Q: What is the target, and where does the binder sit on it?

A: It is the ribosomal silencing factor RsfS from a Gammaproteobacteria bacterium. The site spans several strands, a helical stretch rich in aromatic and aliphatic side chains, nearby loops and the C-terminal tail.

Q: Here is the target sequence: MSNVDINDVKNIVLESLDNLKTQNIVMIDVSKKSNFTDCLLIGTGTSSTHIKSISNEITENLKKNGYGKLIRGVELDSEWVLIDLFDIVINLMLDDTREFYSLEKLWSAEGSYDSKVTSV

And here is the starting design, a 91-residue, three-helix minibinder: SDEAKHQGLVILRGFMLKLPAAYERSKRELKKASGPEEQRAIKEAFLEETKELVKEHVKQLREVLGDESEDAINIIKRFANMVLDKIEALN

Folding the sequences together gives this model.
Amino acid sequence: MSNVDINDVKNIVLESLDNLKTQNIVMIDVSKKSNFTDCLLIGTGTSSTHIKSISNEITENLKKNGYGKLIRGVELDSEWVLIDLFDIVINLMLDDTREFYSLEKLWSAEGSYDSKVTSV
Amino acid sequence: SDEAKHQGLVILRGFMLKLPAAYERSKRELKKASGPEEQRAIKEAFLEETKELVKEHVKQLREVLGDESEDAINIIKRFANMVLDKIEALN
Repeated sequence: MSNVDINDVKNIVLESLDNLKTQNIVMIDVSKKSNFTDCLLIGTGTSSTHIKSISNEITENLKKNGYGKLIRGVELDSEWVLIDLFDIVINLMLDDTREFYSLEKLWSAEGSYDSKVTSV
Repeated sequence: SDEAKHQGLVILRGFMLKLPAAYERSKRELKKASGPEEQRAIKEAFLEETKELVKEHVKQLREVLGDESEDAINIIKRFANMVLDKIEALN
């Protein structure tokens, strides 16, 4: 844990995303808003095959650089791939799916929200 | 624990994958509705389905994350309300 260079990890991830032409890359600091992670990374791919290929590139490059144990989990889906790297959670999504889910809005929102689902 | 946090993400993502599928089903039903009363019934059924999905996933989050589940529960509620607003806007 103390020997993980998070900046090196971020650079490997960003380079992998760029090499496979991931679009609209956003990183959000959620360290004060989420117990899951410190950073959400969101990127758009063009197809299910493309987002799966991006995820494989990321995980293989992390393994090559000695960060294989940092990969806590990979959740595959045809429209949304999630890669959990502890301090970074990567979300690779198709464009329409990304627009519908609005992850940036969900995690960046502050204040009260009037709602039909208030008790649980 | 680190495994509990990943499981929390899986539960949250699972909710966010299921609700849009239900929304698309209800949207197709609304296109076929014969009038305002059937439209209201479809929207009310979707609201009740949404509430049940929220309840199920909130329970799972609390079982896995305990007192640390509040942030994830807030995300579930925000997403649910966003989707409910979308279906209310449909004619």

How much is known about this pair?

A: All structures and outcomes here are computed predictions, untested by experiment. Each trial alters the working design, meaning the best so far, and is compared with it.

Q: Tell me plainly whether L65D with A72V helps or harms binding.

A: It harms predicted binding. The binder's Leu65 in helix 2 and Ala72 in helix 3 both touch target Phe36. Valine keeps that contact but aspartate loses it. A charge probably suits this aromatic patch poorly, though the two effects cannot be separated.

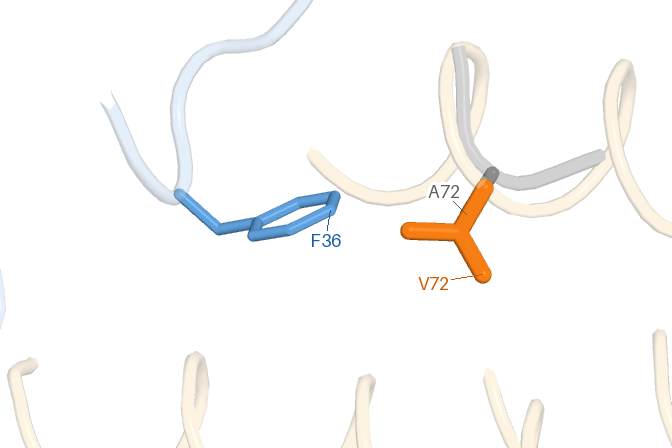
A72V beside target Phe36, with the old side chain gray, the new one orange and the target blue. In every panel, a dashed line is a polar contact in that particular model; the text counts only contacts that most of the models share.

Q: What happens to binding in the V10S, L84P variant?

A: It is expected to go down. In helix 1, serine loses Val10's contact with target Glu75. In helix 3, proline meets target Val117 where Leu84 met Lys116. The lost contact or proline's tendency to disrupt helices could be responsible.

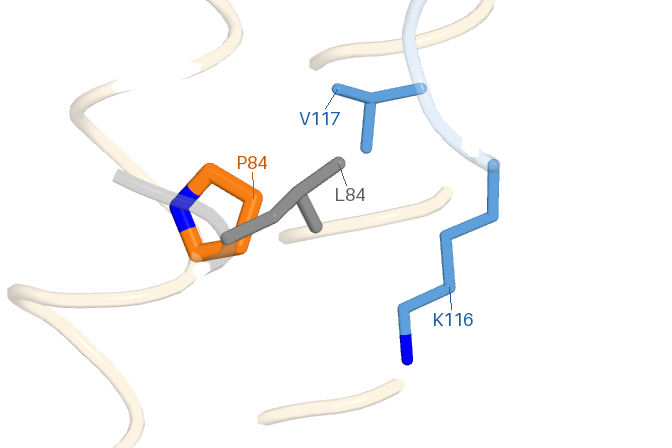
L84P with target Lys116 and Val117.

Q: Is binding lower or higher after H6L with V10M?

A: Higher, by prediction, and both enter the working design. Binder Leu6 still touches target Arg72 but gives up histidine's hydrogen bonds to Glu75 and Asp84. Binder Met10 lies against target Glu75, as valine did, and binder Leu9 now reaches target Leu82. This trial alone cannot assign the credit.

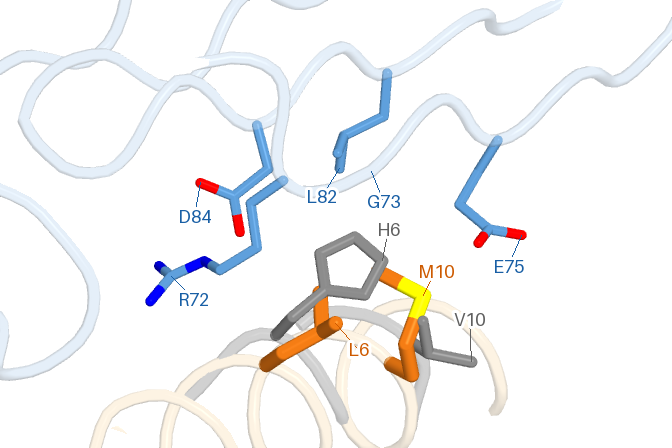
H6L and V10M with target Arg72, Glu75, Leu82 and Asp84.

Q: Does R78I with A80L help or harm?

A: It harms predicted binding greatly. Binder Arg78 had hydrogen-bonded to the backbone of target Leu106 and rested against Ala109 and Tyr113, while binder Ala80 only grazed target Val117. The variant cannot be placed reliably on the target, so there are no new contacts to interpret.

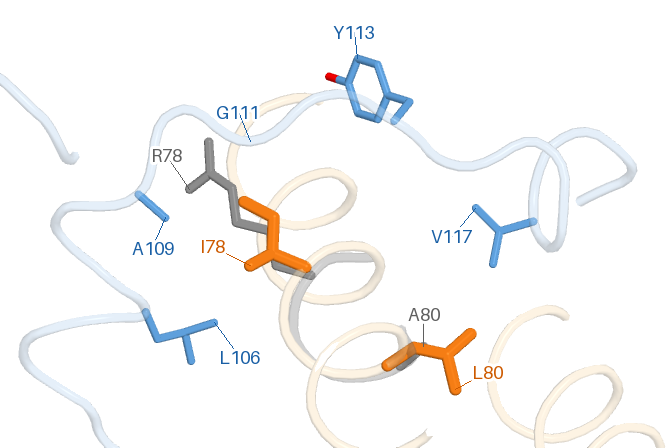
R78I and A80L with target Leu106, Ala109, Tyr113 and Val117.

Q: What happens to binding with A72M?

A: It goes down in the model. Methionine touches target Phe36, as alanine did. Binder Lys5 gains contacts with target Asn35 and Phe36, but binder Leu65 loses its hold on that ring. The exchange does not clearly explain the decline.

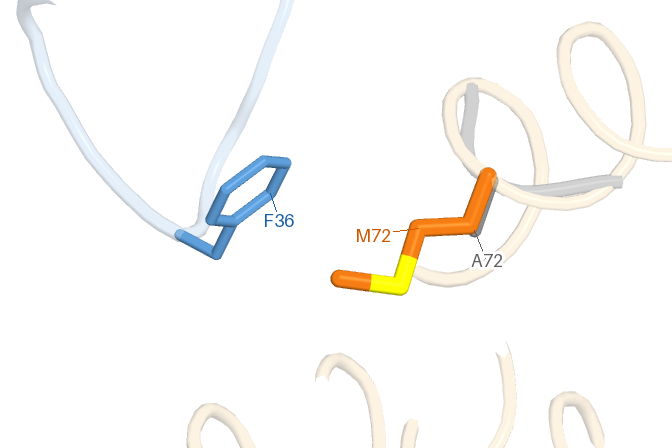
A72M beside target Phe36.

Q: Is binding lower or higher after R13W?

A: Neither; the prediction is essentially the same, so binder Arg13 stays. Tryptophan covers the same target residues, Glu75, Trp80 and Leu82, and adds Asp77, but loses the hydrogen bond to Trp80's backbone. Its broader surface may offset the missing bond.

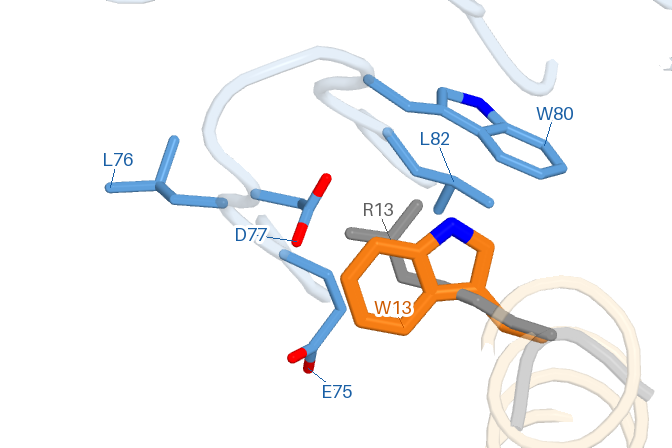
R13W with target Glu75, Asp77, Trp80 and Leu82.

Q: Tell me whether L9Y with L47W helps or harms.

A: It is predicted to harm badly, leaving no trustworthy binding arrangement. Binder Leu9 had nestled among target Phe36, Leu82, Asp84 and Val89, and Leu47 in binder helix 2 had touched target Lys116. Tyrosine may overfill that mostly hydrophobic pocket, but the tryptophan could also be at fault.

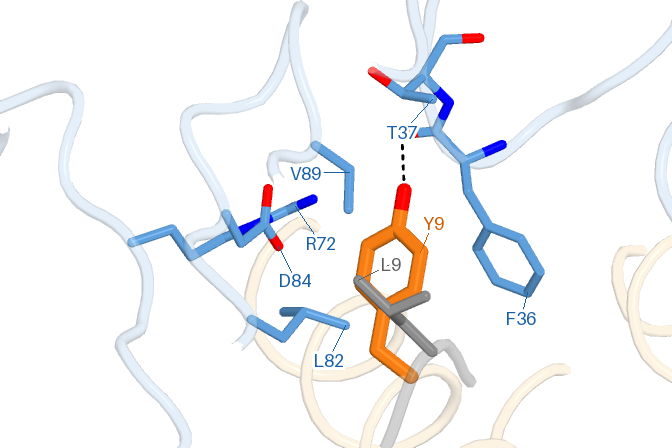
L9Y among target Phe36, Leu82, Asp84 and Val89.

Q: What happens in the G8L, F79Y variant?

A: Predicted binding falls sharply, and the binder's placement becomes uncertain. Its Gly8 had only brushed target Phe36, while its Phe79 sat against target Phe100, Tyr101 and Leu106. Leucine may lack room, or tyrosine may bury a hydroxyl without a partner.

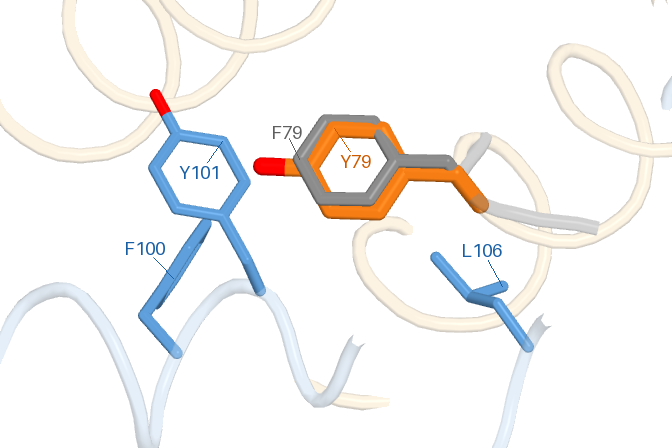
F79Y with target Phe100, Tyr101 and Leu106.

Q: Is binding lower or higher after R78L with N81H?

A: Essentially the same as modelled, and neither is kept. Binder Leu78 still meets target Ala109 and Tyr113, and binder His81 meets target Tyr113 and Ser115, but the hydrogen bonds to Leu106 and Ser115 disappear. The arginine thus looks replaceable, suggesting that the earlier R78I, A80L loss arose from A80L or from isoleucine specifically.

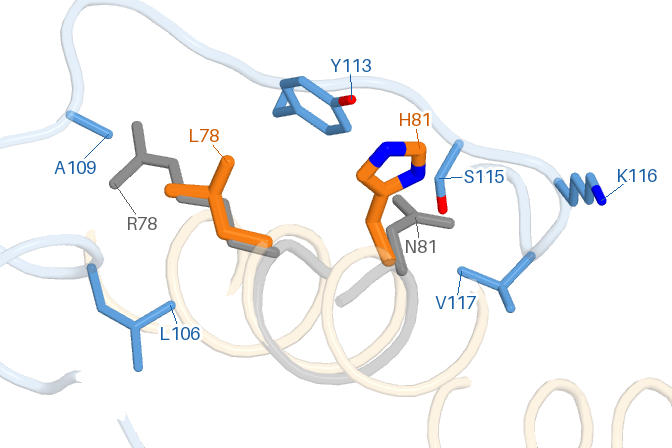
R78L and N81H with target Leu106, Ala109, Tyr113 and Ser115.

Q: Does the reversion L6H help or harm?

A: It helps predicted binding and is carried forward. Histidine keeps the contact with target Arg72 and restores a hydrogen bond to Asp84, which leucine cannot make. Arg72's salt bridge also shifts from binder Asp2 to Glu3. The working design now differs from the start only by V10M, so the earlier gain probably came from methionine, perhaps fitting better along target Glu75.

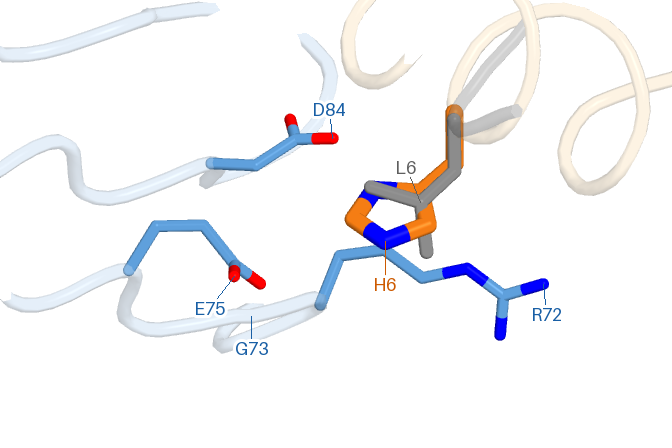
L6H with target Arg72, Gly73, Glu75 and Asp84.

Q: What happens to binding with F79M and M82F?

A: It is expected to drop steeply. Binder Met79 still touches target Tyr101 and Leu106, but binder Phe82 meets target Ser102 where methionine met Tyr101. Binder Arg13 also loses a hydrogen bond to target Glu75's backbone and its packing against Trp80. Shape seems to matter here beyond hydrophobicity, though neither substitution is isolated.

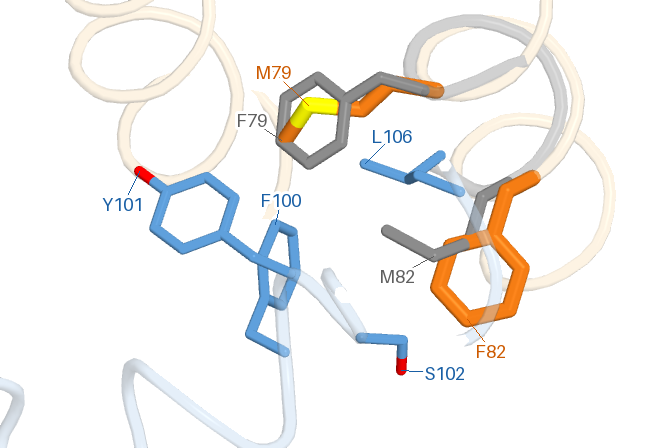
F79M and M82F with target Phe100, Tyr101, Ser102 and Leu106.

Q: Is binding lower or higher after D71N?

A: Neither, in the prediction, so binder Asp71 remains. Both side chains lie against target Lys33, which suggests the negative charge contributes little. New backbone hydrogen bonds elsewhere, involving target Asn35 and Val117, bring no clear gain.

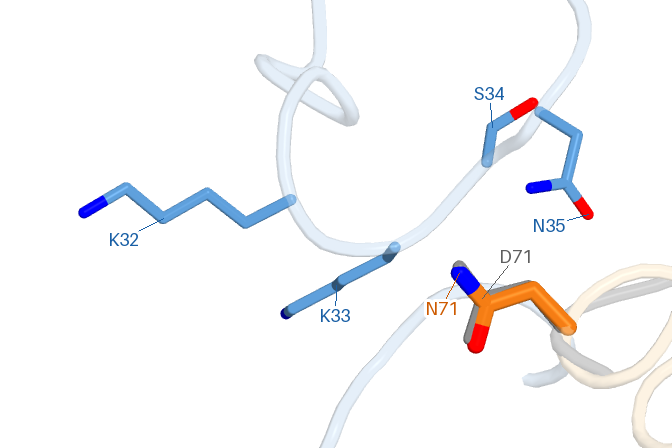
D71N with target Lys32, Lys33, Ser34 and Asn35.

Q: With His6 back in the binder, does A72M help or harm?

A: Neither, really, as computed, and it is not kept. Met72 again touches target Phe36. Binder Lys5 gains contact with that ring while binder Leu12 and Leu65 lose it. The earlier penalty is absent, so the effect may depend on the surrounding sequence.

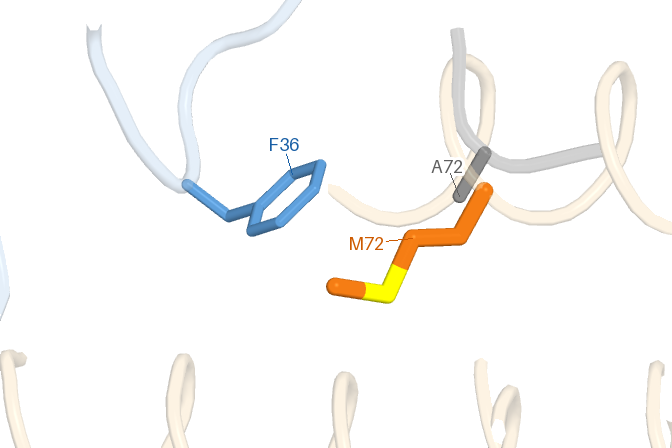
A72M next to target Phe36.

Q: What happens in the K77S variant?

A: Predicted binding stays put, and lysine is retained. Binder Lys77 leans on Val117 in the target's tail, whereas serine hydrogen-bonds to that residue's backbone. It appears to be an even trade.

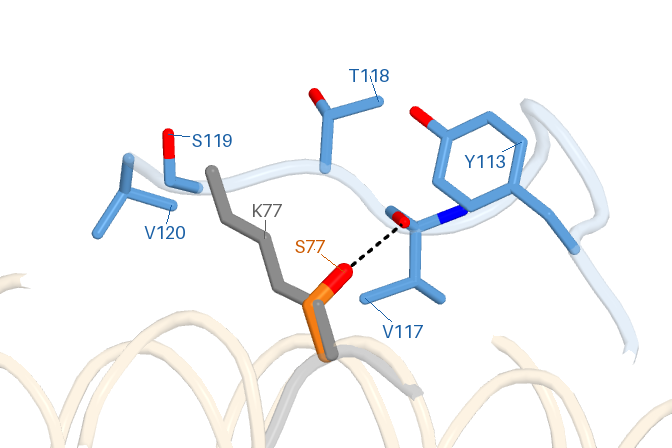
K77S with target Tyr113, Val117 and Thr118.

Q: Is binding lower or higher after E24Q with A72M?

A: The model puts it about level, so neither is adopted. Binder position 24 has no lasting contact with the target as glutamate or glutamine. Met72 takes alanine's place against target Phe36, which again gains binder Lys5 and loses binder Leu12.

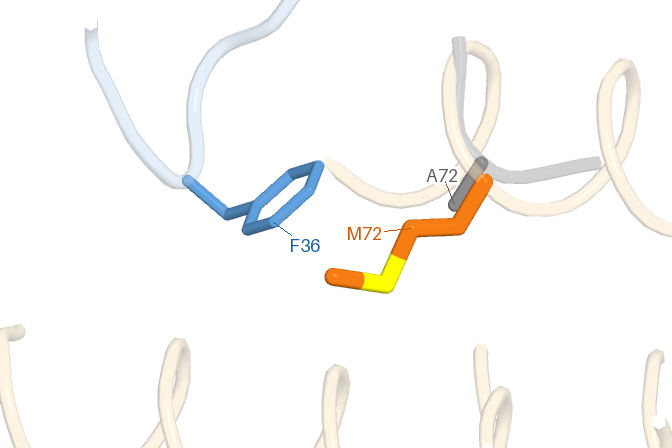
A72M with target Phe36.

Q: Does R40E with A72M help or harm?

A: Neither, by prediction, and the working design stands. Position 40 in binder helix 2 does not engage the target with either charge, which may be why the reversal is tolerated. Met72 brings the familiar reshuffling around target Phe36.

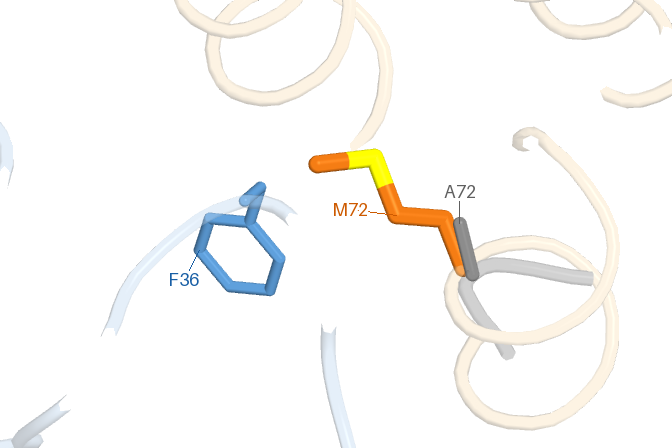
A72M and the target's Phe36.

Q: What happens to binding with P20G and A72M?

A: It is predicted to go up, and both join the working design. In binder helix 1, Pro20 had pressed against target Phe100 and Tyr101. Glycine hardly reaches them, but binder Phe79 now contacts Phe100. Met72 meets target Phe36 as before. Since A72M alone was neutral on the same background, P20G probably supplies the gain, perhaps by relieving helix strain or letting the rings settle together.

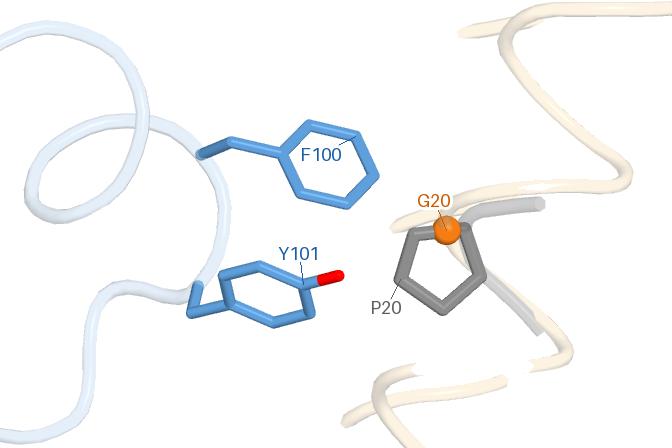
P20G with target Phe100 and Tyr101.

Q: Is binding lower or higher after R13W with R78K?

A: It is computed to be essentially the same, so both arginines stay. Binder Trp13 adds contact with target Asp77 but gives up hydrogen bonds to the backbones of Glu75 and Trp80. Binder Lys78 keeps the bond to target Leu106's backbone and adds one to Ser108's, while leaving Ala109 and Tyr113. These exchanges seem to balance.

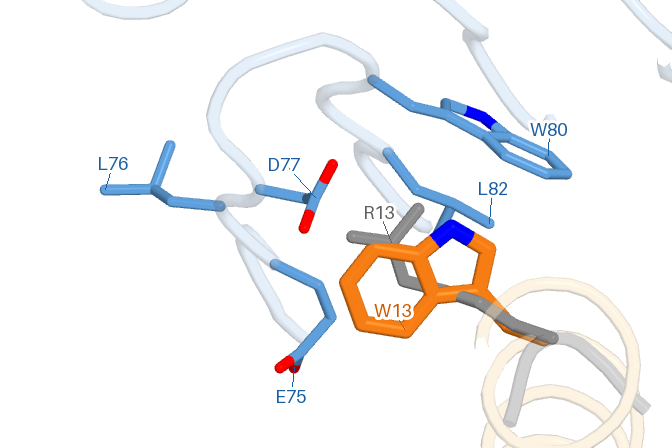
R13W among target Glu75, Asp77, Trp80 and Leu82.

Q: Which design comes out best overall?

A: The one carrying V10M, P20G and A72M. Its predicted binding is far better than the starting design's, and its interface is modelled with confidence. Its sequence is: SDEAKHQGLMILRGFMLKLGAAYERSKRELKKASGPEEQRAIKEAFLEETKELVKEHVKQLREVLGDESEDMINIIKRFANMVLDKIEALN

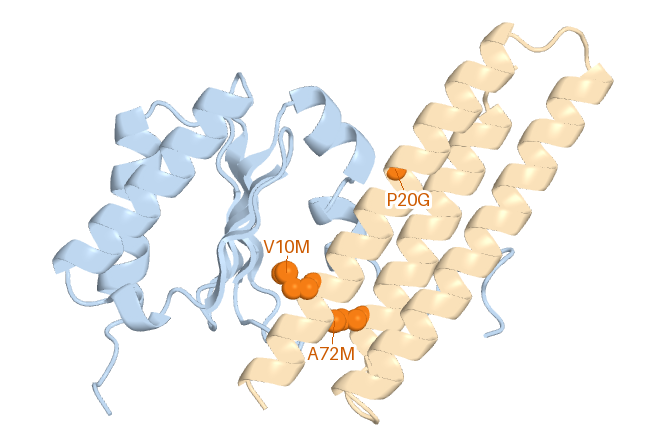
The final complex, with the target pale blue, the binder pale orange and the substitutions V10M, P20G and A72M as orange spheres.

Q: So what does this target want from a binder?

A: The predictions favor an interface carried by binder helices 1 and 3. Along the target's strands, they prefer histidine at binder position 6, hydrogen-bonding to target Asp84, and methionine at 10, lying along target Glu75. Binder Leu9 fills the pocket between target Phe36, Leu82 and Val89. Position 13 accepts either arginine or tryptophan, both large enough to span target Glu75, Trp80 and Leu82.

On the target's helical patch, from Phe100 to Trp107, the favored design places hydrophobic Leu12, Met16, Ile75 and Phe79, with Met82 alongside and glycine in place of proline at 20. The edges look more forgiving: binder positions 71, 77, 78 and 81 each accept some substitution with little predicted change.

The predictions argue against combinations that add bulk at binder positions 8, 9, 47 or 80, reshape Phe79 and Met82, put a charge at 65, shrink 10 or place proline at 84. Those changes all came in pairs, so each is a suspect whose individual cost remains unknown.